Design review: a minibinder against a clostridial low molecular weight protein arginine phosphatase

Target sequence: MDKELKILFVCTGNTCRSSMAEAIAKQKLKEMHLKPEELAKIKIMSAGTMAFPGCPASPKAAKVLKEKNIDLSGHKSQRISPEMLGEADYIFTMTIIQKQQVLFLNPAAEGKTYTLMEFAYPNSSMDLNIDDPFGGDEECYLKCAYQLEEAIVKVLERIIK

Starting binder, 80 residues: GTEYNFDDSPEGRRMKAAYKATIRVSLPELQQRLRDLLAEIKRDAAKAKSKKDKKRVRKKIKLYGVIALWIRQVKRAIAA

The site has three parts. The binder's N-terminal loop reaches target G13 to R17 and F134. Binder Y4, F6, M15, A18 and Y19 gather around target F52, on a loop that also carries M50. Both binder helices meet a target helix bearing Q100, Q101 and F104. All structures and outcomes are computed, not measured, with each effect drawn from a comparison of predicted interfaces.

1. The first step is S26M in helix 1, where the serine only grazes target R79. The predicted verdict is strongly beneficial, and the variant becomes the running best. Methionine lies against R79, and binder T22 gains hydrogen bonds to that arginine and contact with target F52, while binder V74 leaves target M50. The longer side chain probably fills space that serine cannot reach.

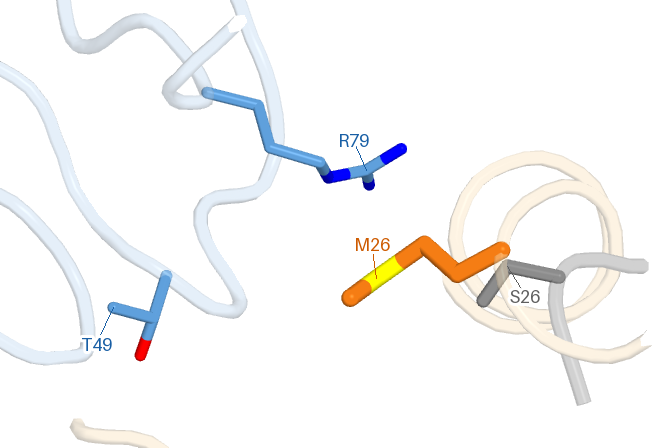
S26M beside target T49 and R79, with the old side chain gray, the new one orange and target residues blue. In every panel, a dashed line is a polar contact in that particular model; the text goes by what most predictions agree on, which may be fewer bonds.

2. T22E replaces the helix 1 threonine that touches target F52 and hydrogen-bonds to target R79. For T22E, predicted binding is steady, so threonine stays. Glutamate forms a salt bridge with R79 and touches target F52 and P53, apparently an even trade for the hydrogen bonds.

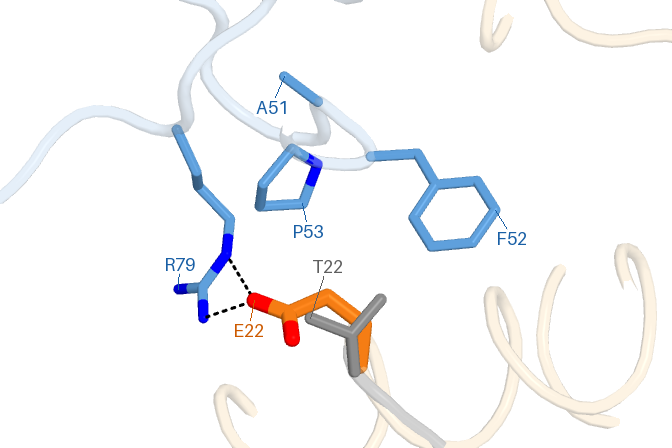
T22E with target A51, F52, P53 and R79.

3. E3K+Y19Q+Q73D spans the loop and both helices. Binder E3 hydrogen-bonds to target G13, T15 and C16 and pairs with target R17. Binder Y19 hydrogen-bonds to the target M50 backbone and touches F52, while binder Q73 rests on M50. Compared with the running best, this binder shows a large loss of predicted affinity and is dropped. The pose shifts, K3 and D73 find no stable partner, and Q19 only brushes target F52. Lysine near target R17 and the missing aromatic ring are both plausible costs, but neither is isolated.

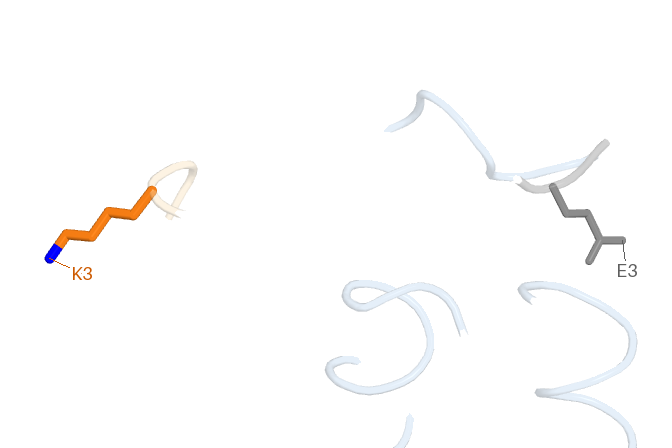
E3K, with the old binder laid onto the new pose and no target residue near enough to draw.

4. R33Y changes a helix 1 arginine that lies against target F104 and L105 and hydrogen-bonds to their backbone. The computed verdict is strongly detrimental, and arginine stays. The variant cannot be placed reliably, so its contacts are unknown. A rigid, bulky ring may fit poorly at this end of the target helix.

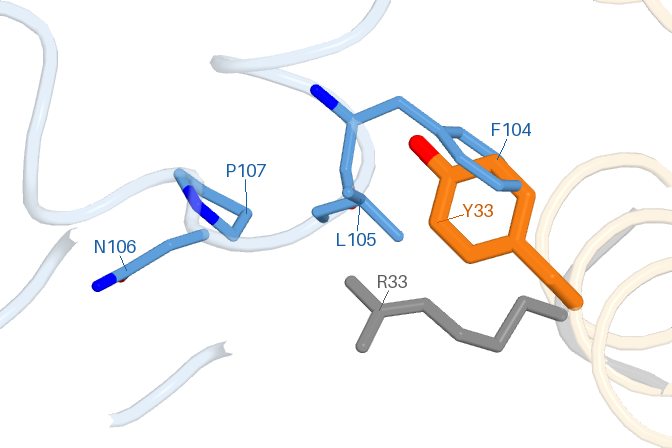
R33Y laid onto the earlier design's pose, with target F104, L105, N106 and P107.

5. I67A shortens a helix 2 residue touching target Q101 and F104. For I67A, predicted binding is much higher, and the mutation is carried forward. Alanine still touches F104, and binder L34, L63 and V66 gain contacts with target F104, L103 and I97 respectively, though binder T22 and W70 lose some packing. Removing bulk probably lets the neighboring side chains settle against the target helix.

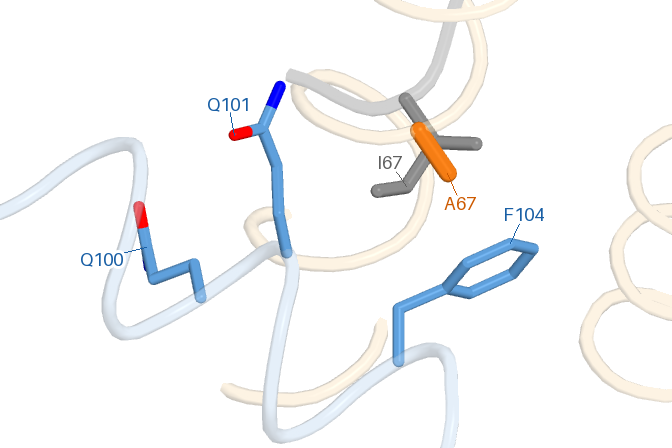
I67A with target Q100, Q101 and F104.

6. E3P removes the loop glutamate, which hydrogen-bonds to target G13, T15 and C16 and pairs with target R17, but also sits near the target's acidic D132. Against the running best, predicted affinity is essentially unchanged, and E3 stays. Proline rests on target T12 and G13, while binder Y4 loses target T15 and C55. New packing and relief of charge repulsion may offset the lost polar contacts.

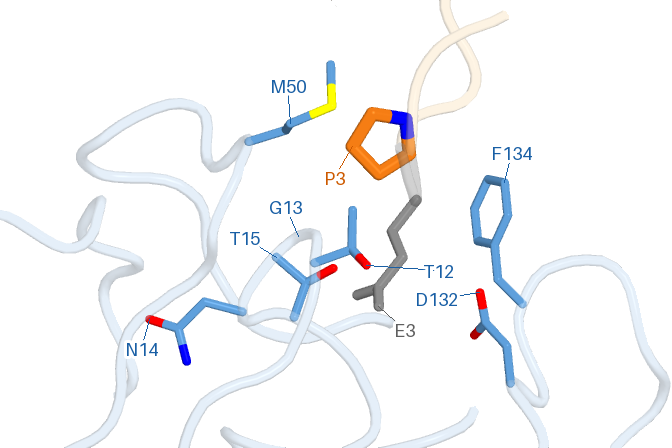
E3P with target T12 to T15, M50, D132 and F134.

7. E3A+M26H+L30V alters the same glutamate and two helix 1 residues: M26, on target R79, and L30, on target F104. The combination is predicted to be strongly detrimental and is set aside. No reliable pose emerges. Since proline is tolerated at position 3, the helix 1 mutations are reasonable suspects, but the effects cannot be separated.

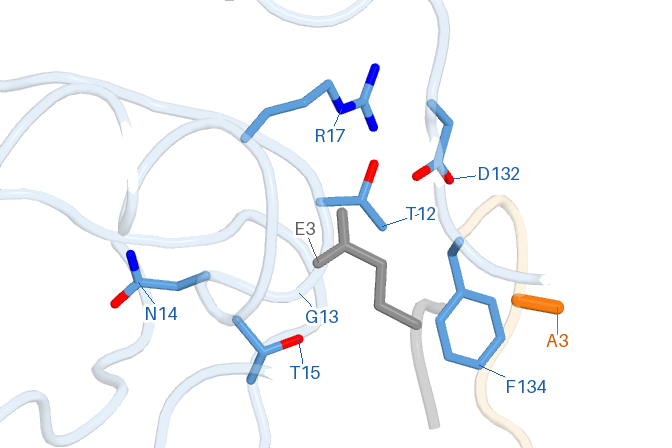
E3A laid onto the earlier design's pose, with target T12 to T15, R17, D132 and F134.

8. L63R puts a charge in helix 2, where leucine touches target Q100, L103 and F104. Modelled binding holds steady, and the running best stands. Arginine keeps the L103 and F104 contacts, hydrogen-bonds to Q100 and forms a salt bridge with target E110. The cost of taking these polar groups out of water may cancel what they add.

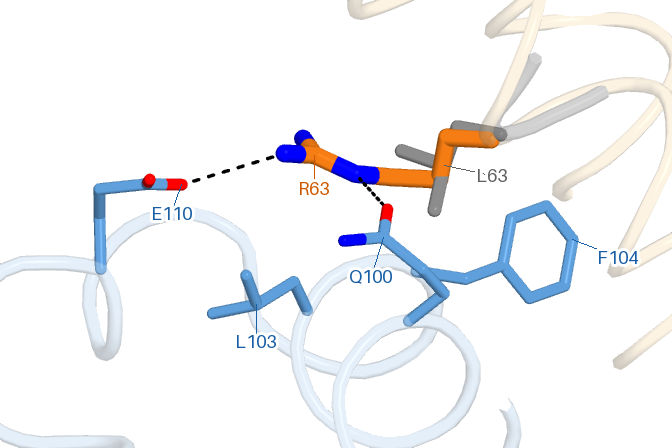
L63R with target Q100, L103, F104 and E110.

9. L34F enlarges a helix 1 leucine that leans on target F104. Relative to the running best, the variant shows no real change in predicted affinity and is not kept. The new ring only skims F104, and binder E3 loses its hydrogen bond to the target T15 backbone. The extra bulk seems to find no useful surface.

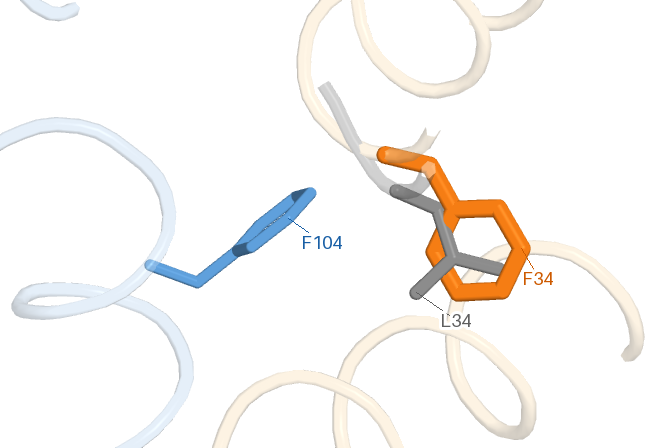
L34F beside target F104.

10. I23V trims a helix 1 residue in contact with target M50. The predicted effect is inconsequential, so isoleucine stays. Valine makes only glancing contact with target M50 and R79, which suggests that the lost packing contributes little.

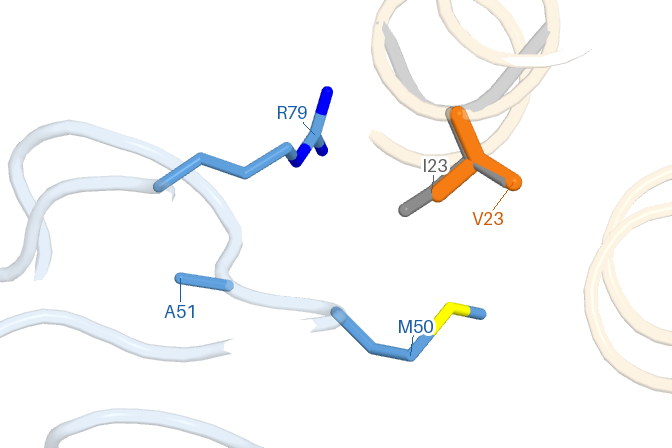
I23V with target M50, A51 and R79.

11. K62R exchanges a helix 2 lysine that scarcely reaches target Q100. For K62R, computed binding is level, and lysine stays. Arginine is just as peripheral, which probably explains the result.

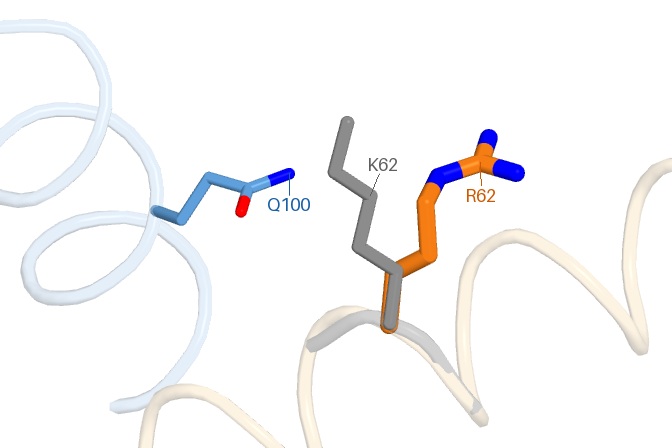
K62R beside target Q100.

12. R33V replaces the arginine that now touches target F104 and hydrogen-bonds to its backbone. Compared with the running best, this binder loses predicted affinity and is dropped. Valine keeps the packing without the hydrogen bond. Its short side chain may cover too little surface to make up for that loss.

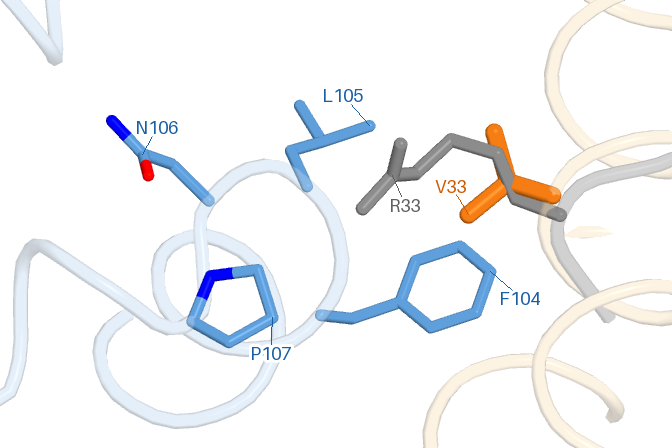
R33V with target F104, L105, N106 and P107.

13. I23L+L63I+Q73I involves both helices. Binder I23 and Q73 touch target M50, and binder L63 touches target Q100, L103 and F104. The predicted verdict is beneficial, and all three mutations are carried forward. L23 and I63 keep the same partners, while I73 hardly reaches M50. Binder E3 gains contact with target D132 and loses its hydrogen bonds to the target backbone at T15 and C16. These contacts do not explain the gain, and no single mutation can be credited.

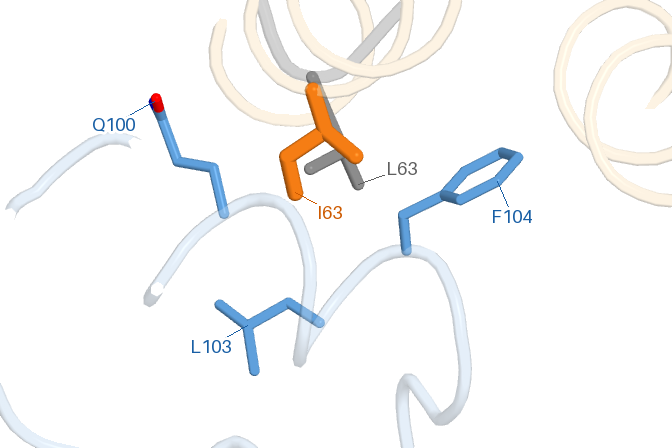
L63I with target Q100, L103 and F104.

14. R33I changes the same arginine as step 12, here touching target F104 and P107 and hydrogen-bonding to the F104 backbone. For R33I, predicted binding is about the same, and arginine stays. Isoleucine touches only F104, and binder I63 loses target L103. The hydrogen bond thus appears dispensable here. Isoleucine may compensate better than the smaller valine, although the surrounding binder has also changed.

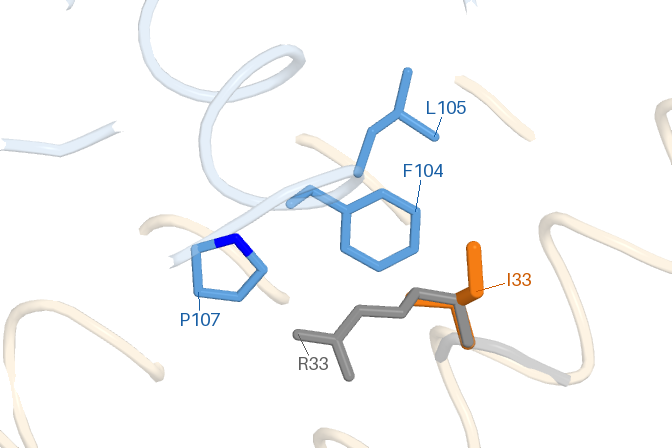
R33I with target F104, L105 and P107.

15. I63V shortens the helix 2 residue lying on target Q100, L103 and F104. Against the running best, expected affinity is essentially unchanged, and isoleucine stays. Valine gives up Q100 but keeps L103 and F104, suggesting that these nonpolar contacts suffice.

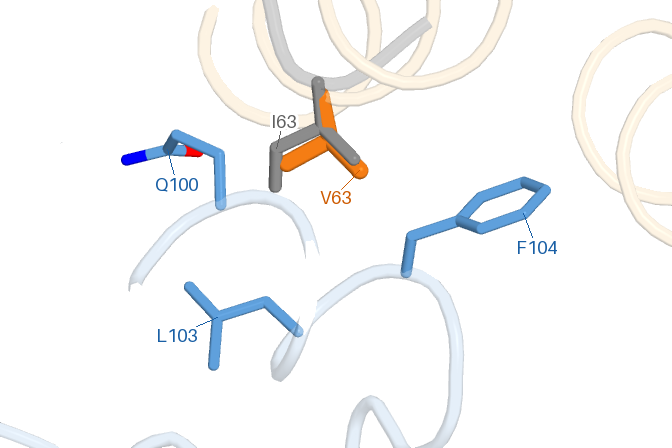
I63V with target Q100, L103 and F104.

The best design overall comes from step 13 and carries I23L+S26M+L63I+I67A+Q73I. It ranks far above the start in predicted binding, and its interface is modelled with confidence.

Final sequence: GTEYNFDDSPEGRRMKAAYKATLRVMLPELQQRLRDLLAEIKRDAAKAKSKKDKKRVRKKIKIYGVAALWIRIVKRAIAA

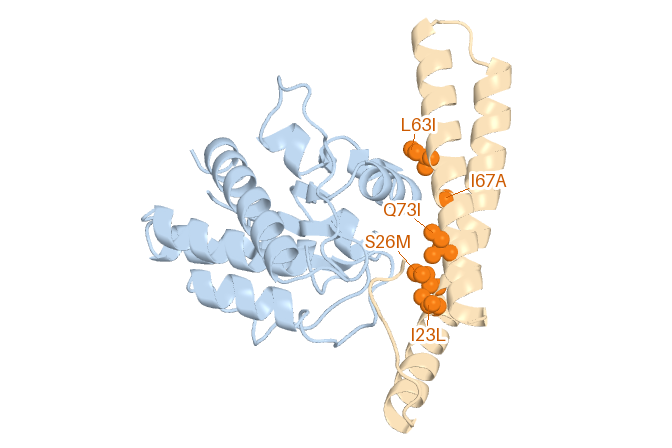
The final complex, with the target pale blue, the binder pale orange and side chains that differ from the start as orange spheres.

The predictions favor a binder that covers both target F52 and target F104 with well-fitted, largely nonpolar side chains. Binder Y4, F6, M15, A18, Y19 and T22 surround F52, while binder R33, L34, L37, I63, A67 and W70 surround F104, though many of these positions are untested. The clearest preferences are for a long, flexible methionine at binder position 26, against target R79, and a small alanine at 67, against target F104.

Binder position 33 accepts arginine or, in the final background, isoleucine. Position 63 accepts varied side chains that keep contact with target L103 and F104. Position 3 tolerates glutamate or proline, and position 23 takes a branched nonpolar residue near target M50. Added salt bridges from 22 or 63 bring no predicted gain. The predictions argue against tyrosine or valine at 33, a return to serine at 26 or isoleucine at 67, and the combinations E3K+Y19Q+Q73D and E3A+M26H+L30V.